The target is a PadR family transcriptional regulator from Chloroflexota.

Target sequence: MQNDTRAEFGWSDVWLILAIAMSDNGHGTTLKSIIAAGDFINHAIFTGPELRRGLAMLTRAGYVSEIEGQYFLAGKAKAYWAARRETGRSINALLKDFEKFLNAVPHSPQGLAADDDEWQYPGLTDEMVHQAYREYMEKSQTRKERKPNE

Starting binder sequence: MKKIEKIAKKILKKMEKVIREGDPKNGHPASKEDKKELKKFFKKSTKGLSKKEVKELFEELFEEARKSPDEDERDMADIFIEYLMISYKR

The two are predicted to dock like this:
């Protein structure tokens, strides 16, 4: 039987959408800030594939939009987040909420097959991801070296 | 208004210390213990405030965070303030 090759959201997509939700403060967020929020949430750094695949899937589902390198929570995901943002939930509970949201049918009626290079977010290169990672790591080290008298 | 502003500055100062002293090994902005300490400090600092005053405090926190000359500190503060807001029990 030919399986429905519609892409399925995985745990890294749950982690990613929460990272976007927590860093999109009405102005959108950047790759660097998404990485920082992800590290805050899960004590881990998104890999290039996790970012490229997750952004592509979330964007095609209408849950994230992008304008000139700024990423915004969008569509039904934006409404879902707004309803939960002020409910006193833990980060773990919010991850479970978004897992339920992403797995609910029909969030992606036009879902596309999740295959190798075809699931790349247009315009997001490996170089852009590596640059954002370097910026995040460099700023973290600079913070450590800053004197407290300021 | 001075009361809320003073509390916001105290919370931000504590937050900036946590951000600065975070583990650089993986770029960690804060350990689990640092997050717990920050929440405890926030709860202590907001003791006796009404729910309206706490909402006003969050607005002030974002305003004060934007005054930082360091873009990285502004970005990280936004994440930490959001964390406090989503975890605040009304």
């Amino acid at each position: 039987m030919q399986n429905d090759t519609r892409a399925e959201f995985g745990w890294s997509d749950v982690w990613l959408i929460l990272a976007i939700a927590m860093s999109d403060n009405g102005h959108g967020t950047t790759l660097k800030s998404i990485i920082a929020a992800g590290d805050f949430i899960n004590h881990a750094i998104f890999t290039g594939p996790e970012l490229r695949r997750g952004l592509a899937m979330l964007t095609r589902a209408g849950y994230v939009s992008e304008i000139e390198g700024q990423y915004f929570l969008a569509g039904k995901a934006k409404a879902y987040w707004a309803a939960r943002r002020e409910t006193g939930r833990s980060i773990n509970a919010l991850l479970k909420d978004f897992e339920k949201f992403l797995n609910a049918v029909p969030h992606s009626p036009q879902g596309l097959a999740a295959d190798d290079d075809e699931w790349q977010y247009p315009g997001l290169t490996d170089e852009m991801v590596h640059q954002a990672y370097r910026e995040y790591m460099e700023k973290s080290q600079t913070r450590k070296e800053r004197k407290p008298n300021e | 208004m001075k009361k809320i502003e003073k509390i916001a500055k105290k919370i931000l100062k504590k937050m900036e210390k946590v951000i600065r002293e975070g583990d650089p090994k993986n770029g960690h902005p804060a350990s689990k213990e640092d997050k717990k300490e920050l929440k405890k400090f926030f709860k202590k600092s907001t003791k006796g405030l009404s729910k309206k005053e706490v909402k006003e405090l969050f607005e002030e926190l974002f305003e004060e965070a934007r005054k930082s000359p360091d873009e990285d500190e502004r970005d990280m503060a936004d994440i930490f303030i959001e964390y406090l807001m989503i975890s605040y029990k009304r």

All structures and binding outcomes here are computed predictions, not measurements.

## Candidate 1

Q: What happens when the starting binder receives the loop replacements Pro24Asn and Pro29Phe?

A: It is more likely to bind, by the model, and becomes the current lead. Pro24 only grazed the target, whereas Asn24 meets target Lys144 and hydrogen-bonds to the Glu145 backbone. Pro29 lay against target Asp39 and Phe40; Phe29 covers Ala36 and Phe40 and makes a backbone hydrogen bond to Asp39. Either replacement could account for the gain.

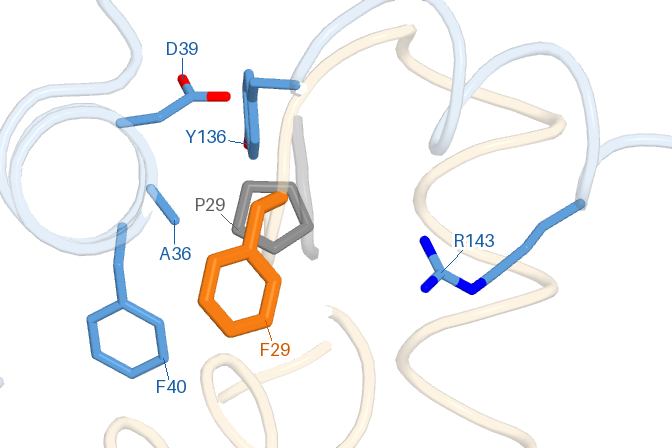
Pro29Phe, with the old side chain gray, the new one orange, and target residues including Ala36, Asp39 and Phe40 blue. In every panel, a dashed line is a polar contact in that particular model; the discussion ignores those that don't recur across predictions.

## Candidate 2

Q: How does the current lead respond to Asp23Leu in the loop and Asp72Glu in helix 4?

A: The pair is predicted to destabilize the complex and is dropped. Leu23 rests on target Ser140, which Asp23 only brushed. Glu72 stays against target Lys139 but loses Asp72's salt bridge to Lys32, so side-chain length may matter even when charge is preserved.

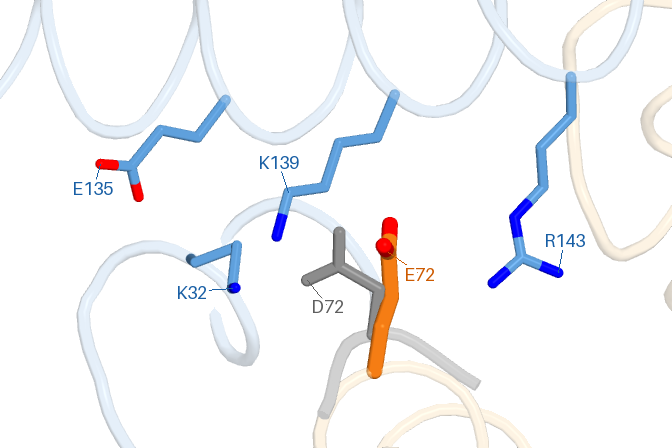
Asp72Glu near target Lys32, Lys139 and Arg143.

## Candidate 3

Q: What follows from Phe29Leu in the loop and Phe80Met in helix 4?

A: A weaker binder is expected, so the current lead stands. Both positions still touch target Phe40, but Leu29 does not reach target Ala36 as Phe29 did. Aromatic rings may cover this nonpolar patch better, though the two effects cannot be separated.

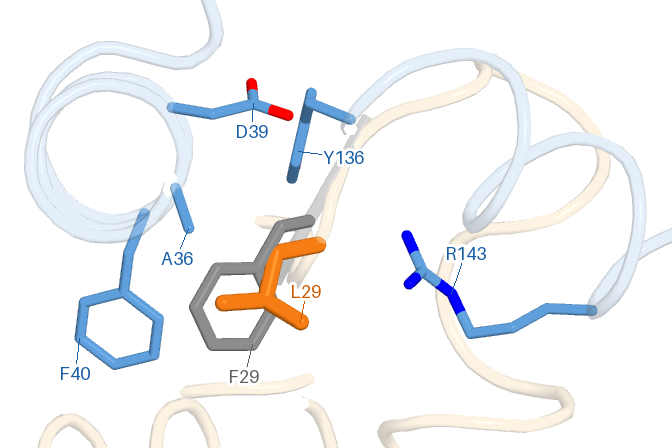
Phe29Leu beside target Ala36, Asp39 and Phe40.

## Candidate 4

Q: How do Glu82Leu and Ile86Asn, both in helix 4, affect the design?

A: By the model, it is far less likely to bind, and neither is kept. Glu82 lay against target Met22, Trp81 and Arg85, with a salt bridge to Arg85; Leu82 hardly reaches the target. Asn86 makes hydrogen bonds to the target backbone but gives up Ile86's packing with Met22, Trp81, Arg85 and Leu94. Losing a charge pair and hydrophobic contact together probably explains the drop.

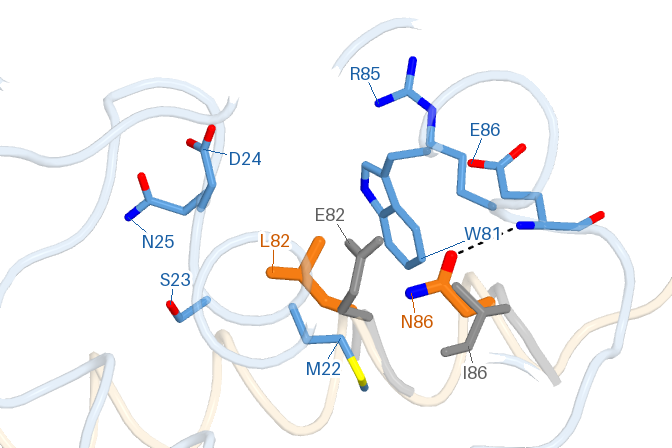
Glu82Leu and Ile86Asn with target Met22, Trp81, Arg85 and Glu86.

## Candidate 5

Q: What do the adjacent loop replacements Phe29Leu and Ala30Leu do?

A: They are predicted to destabilize the complex greatly and are discarded. Phe29 and Ala30 both sat against target Phe40, with backbone hydrogen bonds to Asp39 and His43, respectively. The leucines merely skim the surface. A bulkier residue at position 30 may keep the loop from settling, although it is not tested alone.

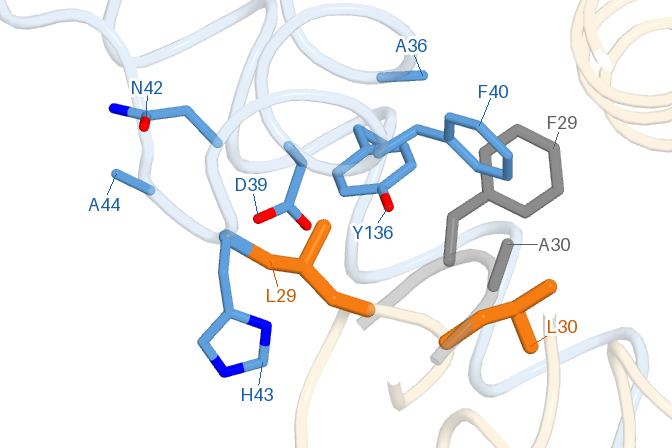
Phe29Leu and Ala30Leu near target Asp39, Phe40 and His43.

## Candidate 6

Q: What is the effect of Asn26Pro alone, in the same loop?

A: This candidate is expected to be a much stronger binder and becomes the current lead. Asn26 had no lasting target contact, while Pro26 nestles against target Ile45, Tyr136, Met137 and Ser140. Binder Gly27 and His28 gain backbone hydrogen bonds to target Asp39, although some earlier loop contacts go. Proline plausibly supplies a nonpolar surface while restricting the loop to a suitable shape.

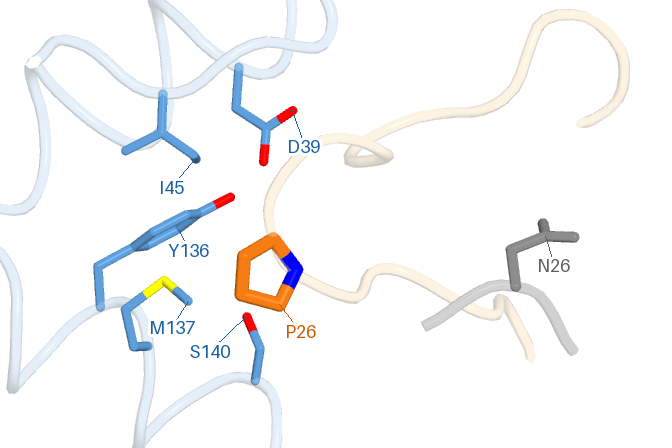
Asn26Pro among target Ile45, Tyr136, Met137 and Ser140, with the earlier binder superimposed on the new pose.

## Candidate 7

Q: How does the design fare with Phe29Ile and Ser31Glu in the loop?

A: Binding becomes far less likely, by the model, so the current lead stays. Ile29 keeps contact with target Asp39 and Phe40 but loses Ala36 and the backbone hydrogen bond to Asp39. Glu31, like Ser31, only grazes target His43. The contacts suggest that branched isoleucine is a poor substitute for the ring, but the added charge may also contribute.

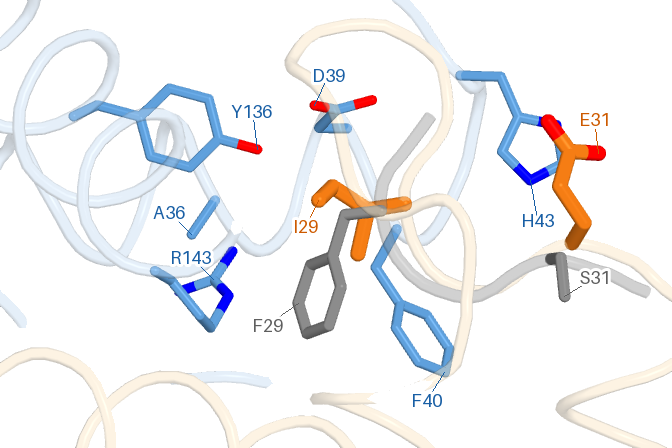
Phe29Ile and Ser31Glu with target Ala36, Asp39, Phe40 and His43.

## Candidate 8

Q: What comes of Arg66Phe in helix 3 and Glu71Arg in helix 4?

A: The result is expected to be a weaker binder and is set aside. Arg66 only brushed target His27, and Phe66 finds no steady partner. Glu71 formed a salt bridge with target Lys32, while Arg71 has no stable target contact. Reversing the charge near that lysine is a likely cost.

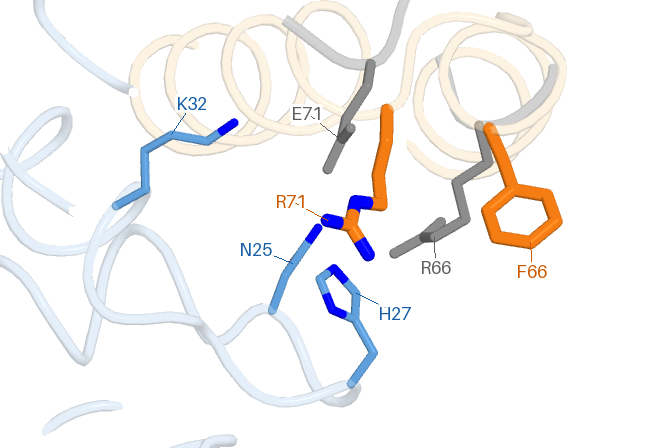
Arg66Phe and Glu71Arg near target Asn25, His27 and Lys32.

## Candidate 9

Q: What happens with Glu82Asp, which shortens an acidic side chain in helix 4?

A: It is predicted to destabilize the complex severely, so Glu82 stays. Asp82 retains the salt bridge to target Arg85 and contact with Met22, and adds a hydrogen bond to Asn25. It no longer lies against target Trp81 and Arg85, however. Charge alone seems insufficient here: glutamate's extra methylene probably provides important packing.

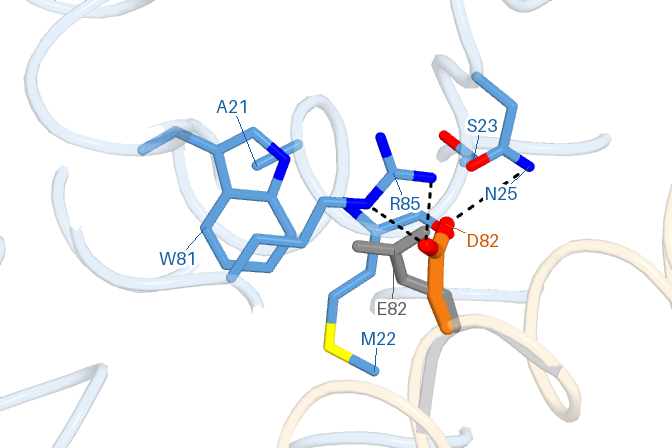
Glu82Asp beside target Met22, Asn25, Trp81 and Arg85.

## Candidate 10

Q: How do Met76Phe and Met85Asp in helix 4 change the prediction?

A: The model makes this candidate less likely to bind, and it is dropped. Phe76 keeps Met76's contact with target Arg143 and trades Lys139 for Ala36 and Tyr136. Asp85 exchanges Met85's packing against target Arg85 and Glu86 for a salt bridge to Arg85. Binder Glu82 also stops resting on that arginine, so the new charge pair may not repay the lost packing.

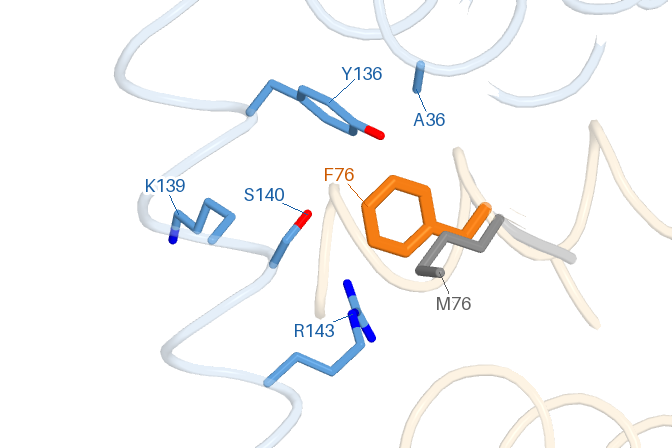
Met76Phe with target Ala36, Tyr136, Lys139 and Arg143.

## Candidate 11

Q: What results from Ile19Glu in helix 1 and Gly27Arg in the loop?

A: A far weaker binder is expected, and the current lead is unchanged. Ile19 lightly touched target Arg143, and Gly27 made a backbone hydrogen bond to target Asp39. The candidate cannot be placed reliably, so its contacts are unknown. The loop may need glycine's small size or backbone freedom, but either replacement could be responsible.

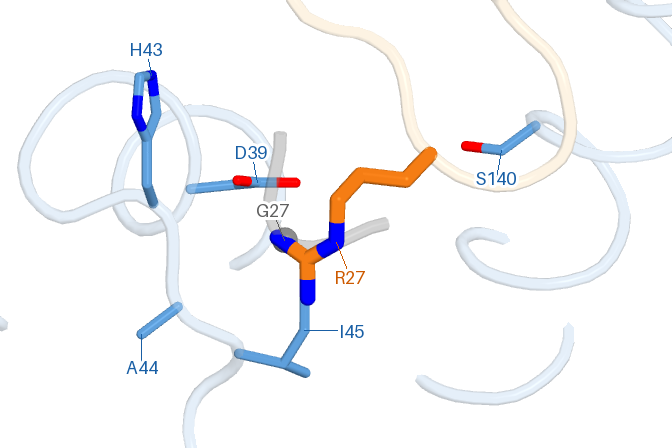
Gly27Arg overlaid on the earlier design's pose, near target Asp39, His43 and Ile45.

## Candidate 12

Q: What does the loop replacement Ser31Leu do by itself?

A: It is predicted to destabilize the complex and is not kept. Leu31 rests against target His43, which Ser31 scarcely reached, and binder Lys35 gains a hydrogen bond to the same histidine. These added contacts do not explain the decline.

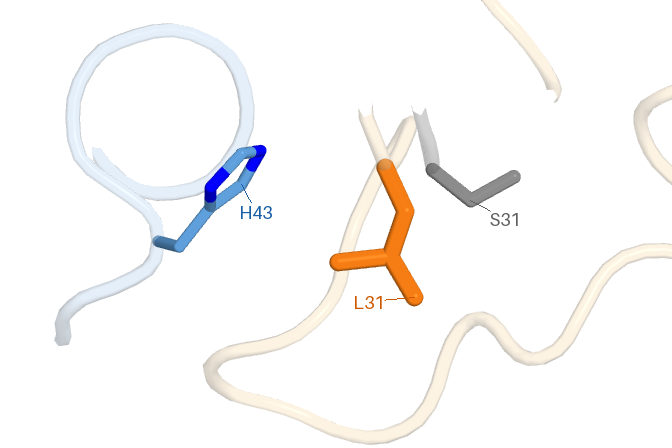
Ser31Leu beside target His43.

## Candidate 13

Q: How does Ser87Gly, near the end of helix 4, compare with the current lead?

A: It is about as likely to bind, by the model, and Ser87 is retained. Both residues only skim target Gly88 and Arg89. Some contacts shift elsewhere, but this side chain appears to contribute little.

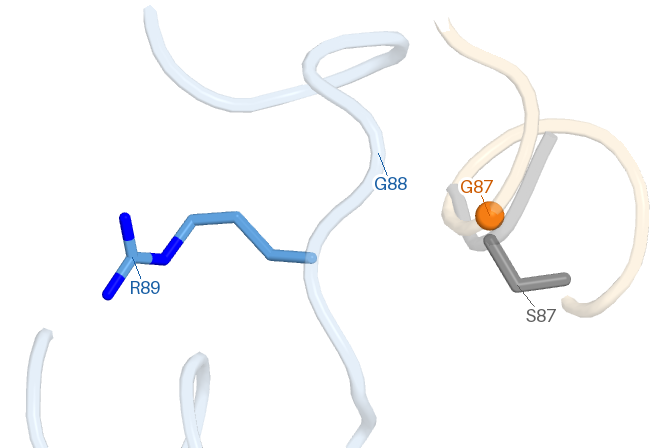
Ser87Gly near target Gly88 and Arg89.

## Candidate 14

Q: What happens when helix 4 takes Ile79Asn and Ile86Glu?

A: The candidate is expected to be a much weaker binder and is discarded. Ile79 covered target Ala36, Ala37 and Phe40, while Ile86 fitted against Met22, Trp81 and Leu94. No dependable arrangement emerges for the new complex. Polar side chains probably suit these hydrophobic patches poorly, though their separate costs are unknown.

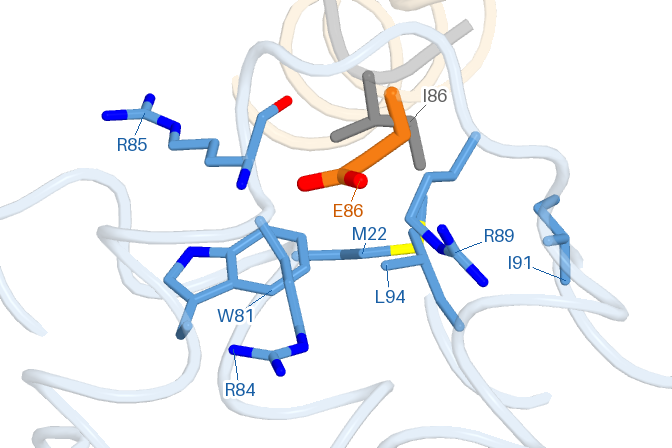
Ile86Glu overlaid on the earlier design's pose, with target Met22, Trp81 and Leu94.

## Candidate 15

Q: What happens when helix 4 takes Met76Glu and Ile79Leu?

A: Together they are predicted to stabilize the complex, and this becomes the current lead. Glu76 preserves Met76's contact with target Lys139 and Arg143 and adds salt bridges to Arg143 and Arg146. Leu79 keeps Ile79's hold on target Ala36, Ala37 and Phe40 and also reaches Met22. Both look chemically well matched, so neither can take sole credit.

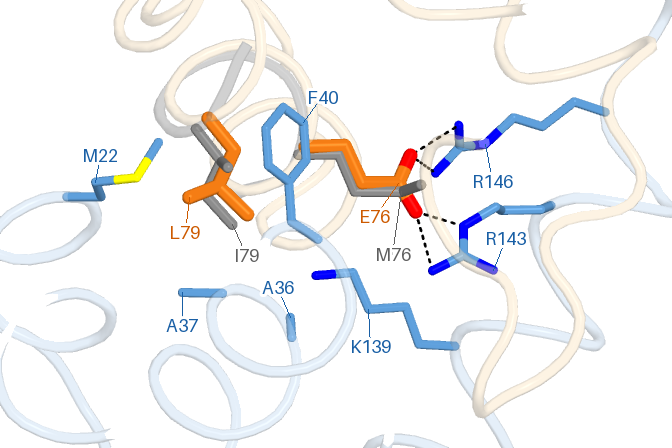
Met76Glu and Ile79Leu with target Met22, Ala36, Phe40, Arg143 and Arg146.

## Candidate 16

Q: What is the effect of Leu79Glu alone, in helix 4?

A: By the model, the design is far less likely to bind, so Leu79 stays. The leucine sat among target Met22, Ala36, Ala37 and Phe40, while the glutamate version has no trustworthy placement. Burying a charge on this nonpolar surface would probably strip away its water without supplying a partner.

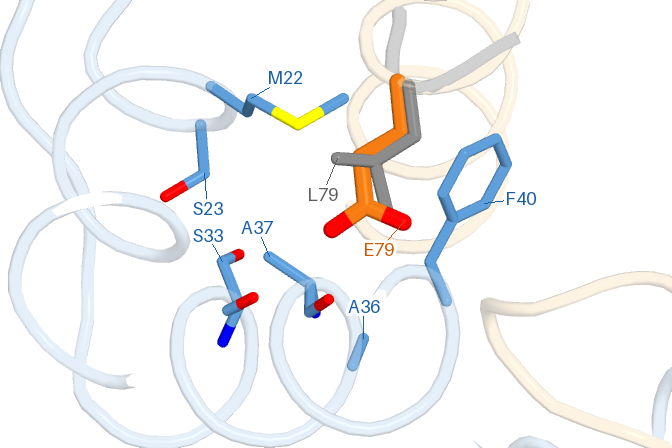
Leu79Glu overlaid on the earlier design's pose, near target Met22, Ala36, Ala37 and Phe40.

## What the predictions favor

The best design is candidate 15, which carries Pro24Asn, Asn26Pro, Pro29Phe, Met76Glu and Ile79Leu. Its interface is confidently modelled, and it is expected to be a far stronger binder than the start.

Final binder sequence: MKKIEKIAKKILKKMEKVIREGDNKPGHFASKEDKKELKKFFKKSTKGLSKKEVKELFEELFEEARKSPDEDERDEADLFIEYLMISYKR

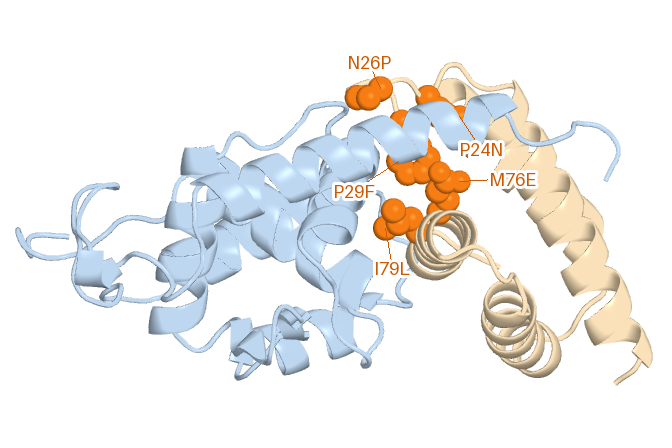
The final complex, with the target pale blue, the binder pale orange and side chains that differ from the start as orange spheres.

The predictions favor an interface carried by the binder's loop at positions 24 to 30 and by helix 4. In the loop, the clearest preference is Pro26, against target Ile45, Tyr136 and Met137. Paired replacements also suggest keeping Gly27 and Ala30 small and position 29 aromatic, preserving contact with target Phe40 and backbone hydrogen bonds to Asp39 and His43.

In helix 4, they favor aliphatic side chains at 79 and 86, facing the target's hydrophobic patches around Phe40 and Trp81, and the full length of Glu82 against target Trp81 and Arg85. Acidic residues at binder positions 71, 72 and 76 appear to suit target Lys32, Arg143 and Arg146, though none is tested alone.

The predictions argue against a charge at binder position 79, a shorter acid at 82 and leucine at 31 and, less certainly, against a polar residue at 86, bulk at 27 or 30 and a positive charge at 71.